Substitutions in a minibinder against bacterial arsenate reductase

The binder covered a polar surface of bacterial arsenate reductase, made up of an exposed loop, the helices beside it and a neighbouring patch rich in arginine and lysine. All structures and outcomes described here were predicted by computer, and none was checked by experiment.

Target sequence: MTVTIYHNPRCSKSRQTLQLLQEKGVEPEQVLYLEQPPSAKELQSLLGKLGISARELLRTGEEAYKSLSLSDKSLADDVLIKAMCEYPKLIQRPIVVNGERAVLGRPPENVLDLLA

Starting binder, 93 residues: SERERREFREIMERYIRELDRGAFDPDEFLMALRNYLPFDPREFERREREYEQILERAARNPEKRRRLREILEELRRSPMSPEEIWRRLDELQ

Binder helices 1 and 2 met the target loop around T60 and G61. Binder D25, D27 and E28 paired with target arginines, and helix 3 reached target S12 and Q16. Each candidate was made from the working design, the best one up to that point, and compared with it. All substitutions were in the binder.

(1) Y15→S replaced a helix 1 tyrosine that hydrogen-bonded to the backbone of target G61. The candidate scored below the working design. The serine made no lasting contact with the target, probably because it was too short to reach the loop.

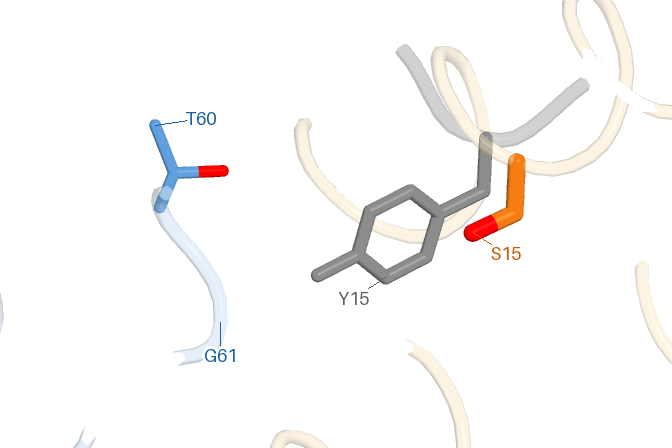
Y15→S near target T60 and G61, with the old side chain in gray, the new one in orange and target residues in blue. Only one of the repeated predictions is pictured each time, with dashes for its possible hydrogen bonds; only those that persist from model to model count as bonds in the text.

(2) E7→W put tryptophan in place of a helix 1 glutamate that lay against target S71 and hydrogen-bonded to it. A large predicted loss followed. The binder could no longer be placed reliably on the target, suggesting that a bulky ring suited this small polar site poorly.

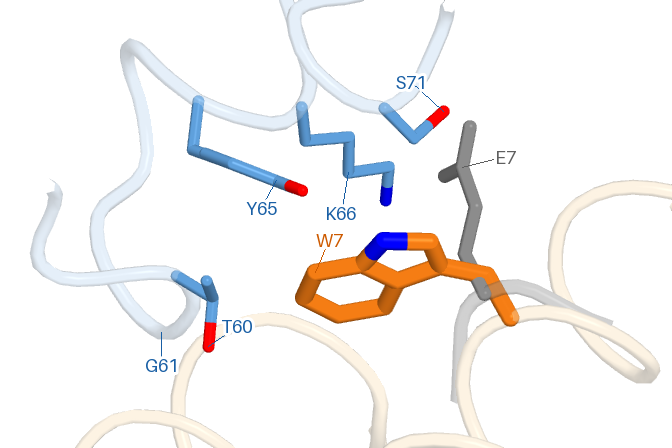
E7→W with target T60, G61, Y65, K66 and S71.

(3) R14→K changed a helix 1 arginine that hydrogen-bonded to the backbone of target L58 and rested on target T60. The result was a predicted loss. The lysine only grazed T60, and the binder shifted. Binder D27 and E28 gained salt bridges, but binder Y15 lost its bond to target G61, and binder A23 its contacts with target R106. Positive charge alone seemed unable to replace arginine's broad hydrogen-bonding group.

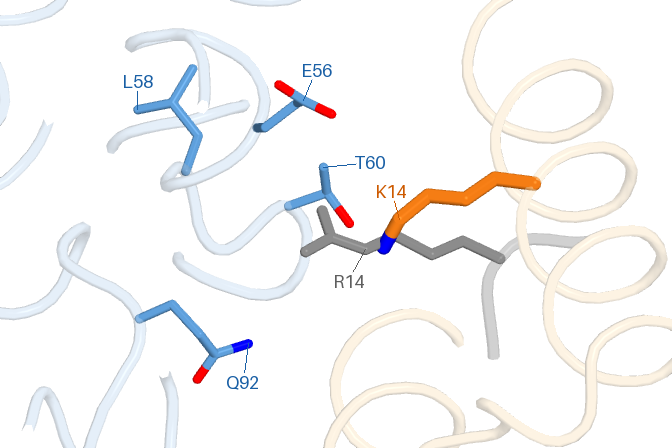
R14→K with target E56, L58, T60 and Q92.

(4) E56→Y, in helix 3, removed a glutamate that hydrogen-bonded to target S12 and Q16. This candidate scored far below the working design. No dependable complex emerged, possibly because tyrosine could not reproduce the carboxylate's bonds or its attraction to a basic surface.

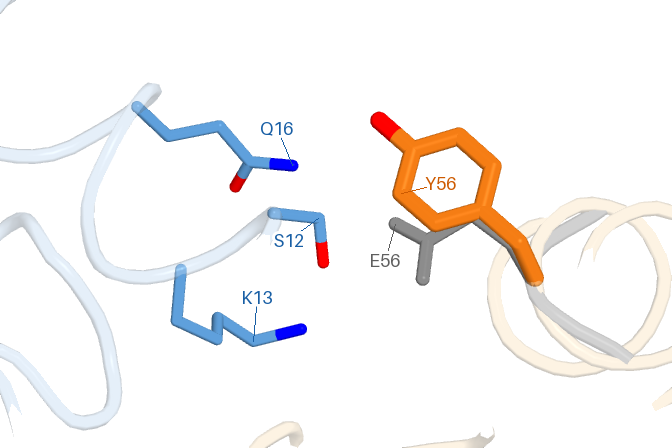
E56→Y laid onto the earlier design's pose, with target S12, K13 and Q16.

(5) I11→Q placed a polar side chain where a helix 1 isoleucine packed against target T60. It brought a predicted loss. The glutamine still touched T60 and added a hydrogen bond to its backbone, so the contacts did not explain the result. The cost of stripping water from the amide may have outweighed the new bond.

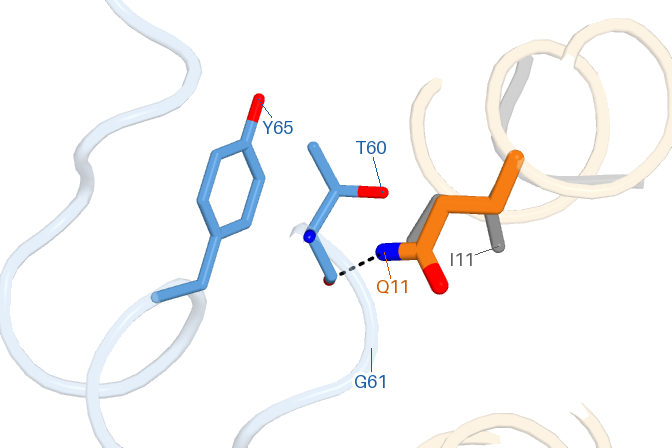
I11→Q with target T60, G61 and Y65.

(6) A32→Q lengthened a helix 2 alanine that only brushed target G61. The predicted loss was large, and the binder's placement became uncertain. There may have been little room for more than a methyl group so close to the target loop.

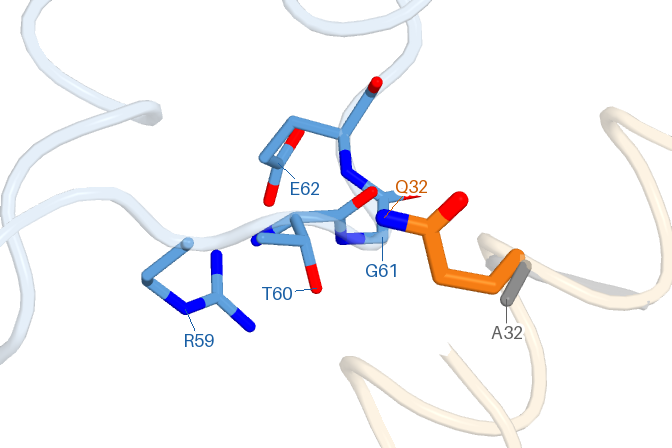
A32→Q laid onto the earlier design's pose, with target R59, T60, G61 and E62.

(7) R34→Y in helix 2 and Y51→Q in helix 3 changed residues that had no consistent contact with the target. Together they scored far below the working design and gave no reliable binding arrangement. The contacts offered no explanation. The binder's own helix packing may have been disturbed, but neither substitution was tested alone.

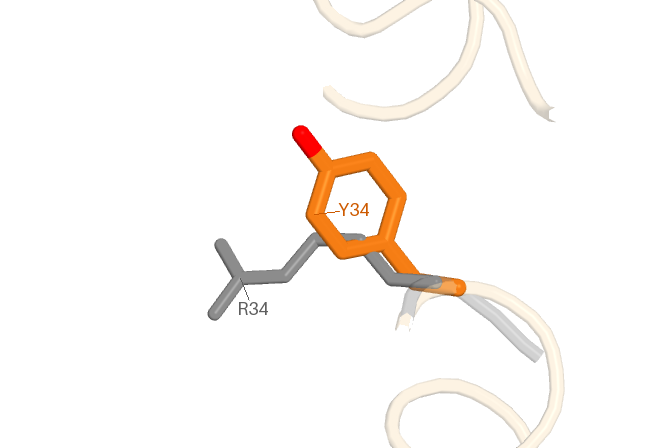
R34→Y, with no target residue close enough to be drawn.

(8) A59→E added a charge in helix 3, where the alanine had made no lasting target contact. It produced a large predicted gain and became the working design. The glutamate formed a salt bridge with target K13, and the backbone of binder F24 gained hydrogen bonds to target K13 and R106. Pairing with the lysine probably helped to seat the neighbouring binder loop against the basic patch.

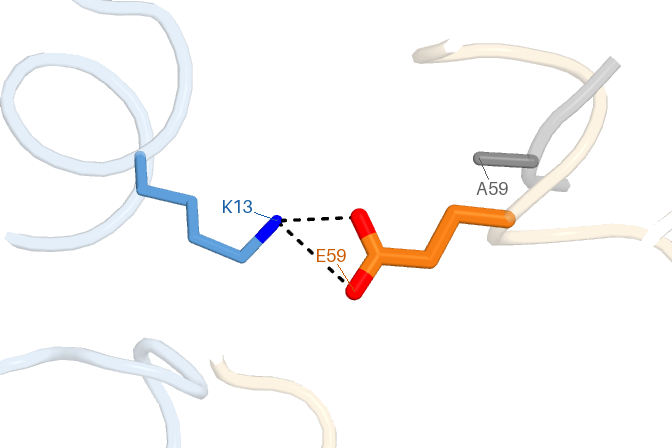
A59→E with target K13.

(9) N61→D in a loop was combined with R76→A in helix 4. Neither old residue had engaged the target steadily. The candidate scored above the working design, and both substitutions were kept. The new residues also stayed out of contact, while binder E56 regained a hydrogen bond to target S12 seen in the starting design. A more negative binder may have suited the basic surface, although the contacts left the cause unclear and neither substitution could be credited alone.

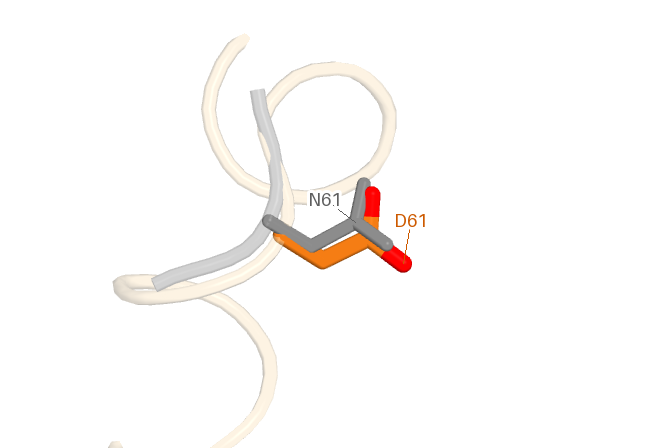
N61→D, with no target residue near enough to be shown.

(10) E7→D shortened the helix 1 glutamate that touched and hydrogen-bonded to target S71. This gave a predicted gain and was carried forward. Aspartate kept the hydrogen bond without the packing. Taken with the tryptophan result, this suggested that the site preferred a compact polar group, perhaps because a shorter side chain gives up less freedom on binding.

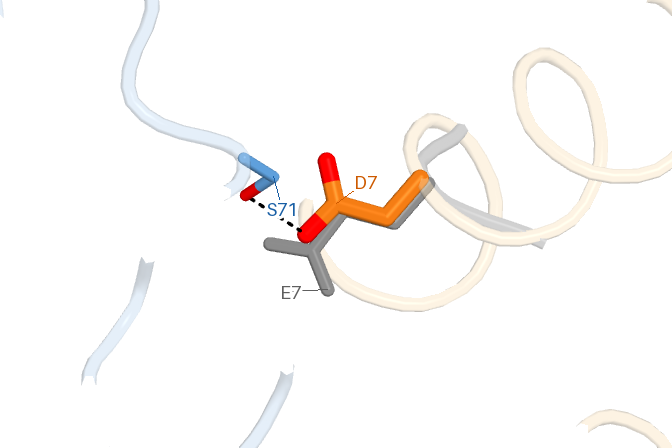
E7→D with target S71.

(11) E59→N exchanged the helix 3 glutamate paired with target K13 for a shorter, neutral amide. The candidate fell far below the working design. Asparagine scarcely reached K13. Although binder E28 gained a salt bridge to target R59, binder R14, Y15 and F24 lost hydrogen bonds to target R55, T60 and K13, respectively. Like the original alanine, asparagine apparently lacked the charge and reach to hold the lysine.

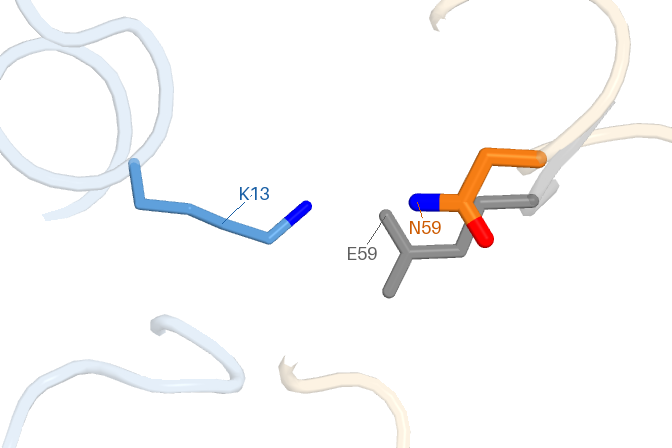
E59→N with target K13.

(12) E28→L replaced a helix 2 glutamate that lay against target R59 and G61 and hydrogen-bonded to the target's T60 side chain and T60 and G61 backbone. The outcome was a large predicted loss. Leucine packed against target R59, G61 and E62 but made none of those bonds. The loop's exposed polar groups probably needed an acceptor, which a hydrocarbon side chain could not supply.

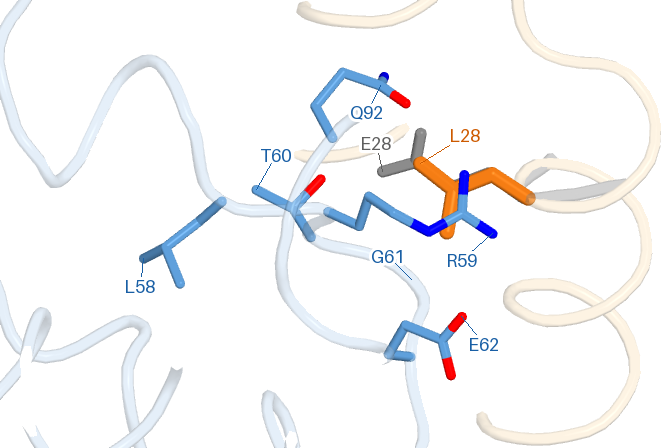
E28→L with target L58, R59, T60, G61, E62 and Q92.

(13) E4→W altered a helix 1 glutamate that rested on target K66 and formed a salt bridge with it. It scored below the working design. Tryptophan found no stable partner, and binder R14 lost its bond to the backbone of target R55. Removal of the charge pair was the likeliest cause.

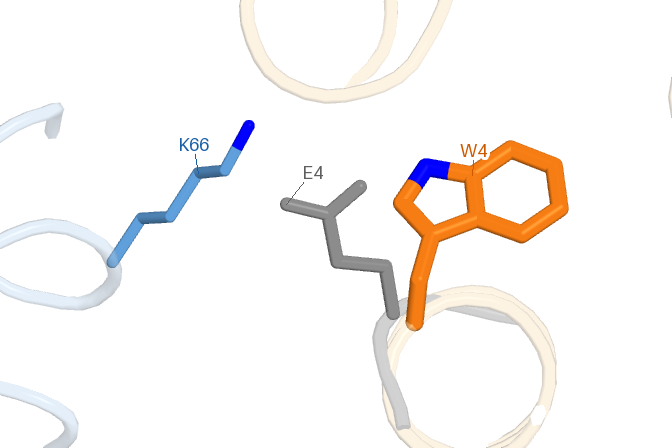
E4→W with target K66.

(14) E28→W and M31→F introduced aromatic rings in helix 2, where the glutamate had bonded to target T60 and G61 and the methionine had covered target G61 and E62. The pair caused a large predicted loss, leaving no trustworthy pose. Lost hydrogen bonds at binder position 28 would fit the leucine result, but crowding by either ring could also have contributed.

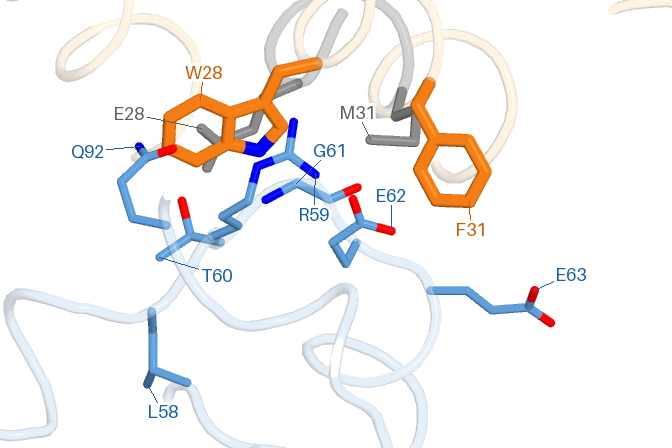
E28→W and M31→F with target residues L58 to E63 and Q92.

(15) M31→R put a positive charge in place of the methionine lying on target G61 and E62. The candidate scored about level with the working design and was not kept. Arginine packed against target E62 and formed a salt bridge with it, but also came close to target R59. The attraction and repulsion may have cancelled.

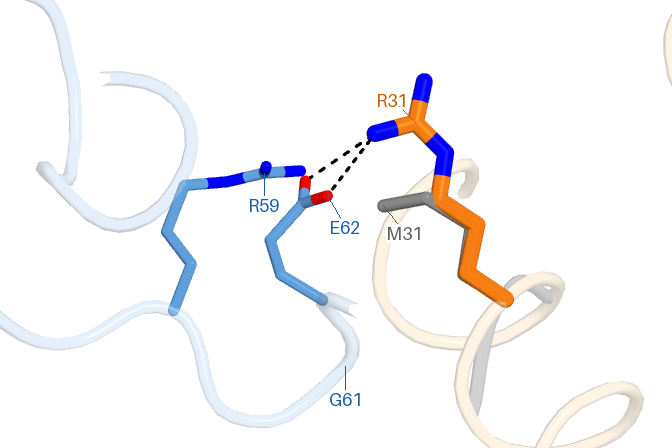
M31→R with target R59, G61 and E62.

(16) M31→Y changed the same methionine, while N35→R replaced a helix 2 asparagine that hydrogen-bonded to the backbone of target G61 and, through its own backbone, to target K66. This combination scored far below the working design. The tyrosine had no steady target contact, and the arginine paired with target E63 in place of the earlier bonds. Binder E56 gained packing against target S12, while binder R14 lost its bond to target R55. The new salt bridge probably failed to offset the lost loop contacts, though the effects of the two substitutions could not be separated.

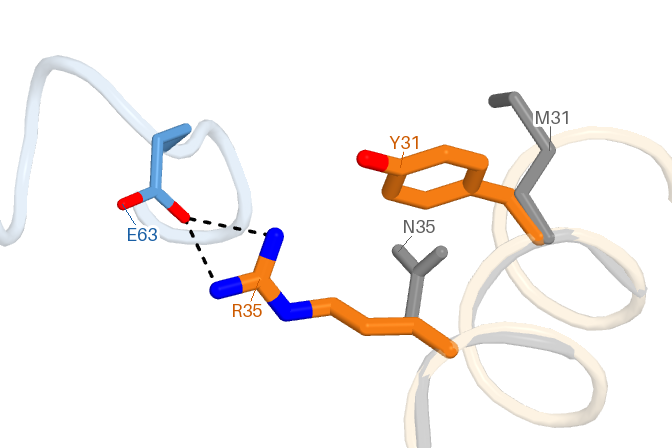
N35→R and M31→Y with target E63, the old binder laid onto the new pose.

The best design overall was candidate 10, which carried E7→D, A59→E, N61→D and R76→A. It scored far above the starting design, and its interface was predicted with confidence.

Final binder sequence: SERERRDFREIMERYIRELDRGAFDPDEFLMALRNYLPFDPREFERREREYEQILERAERDPEKRRRLREILEELARSPMSPEEIWRRLDELQ

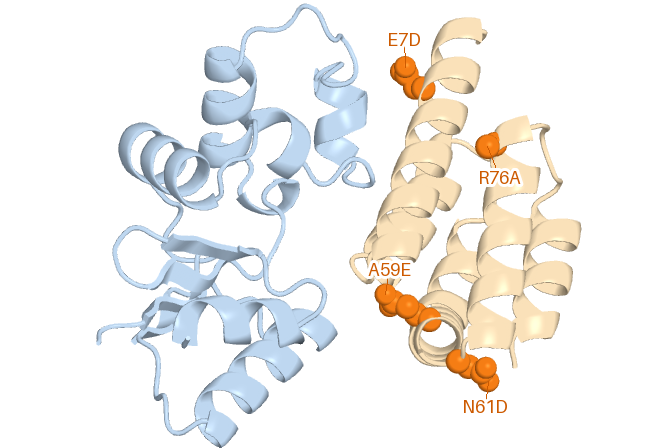
The whole final complex, with the target in pale blue, the binder in pale orange and side chains that differ from the start as orange spheres.

The predictions favored a binder that met the target's basic residues with acidic side chains. Binder E59 opposite target K13 was the clearest case, supported by binder E4 opposite target K66. Binder D25 and D27 paired with the target's arginine cluster but were never varied. Along the target loop at T60 and G61, the predictions favored hydrogen bonds from binder R14, Y15 and especially E28, together with nonpolar I11 and small A32. Binder N35 also bonded to this loop, but was not tested alone. A short acid was preferred at binder position 7, and position 31 accepted either methionine or arginine, both long and flexible. The predictions weighed against aromatic rings in place of the acids at binder positions 4, 7 and 56, a hydrophobic residue at 28, a short neutral one at 59 and added bulk at 32.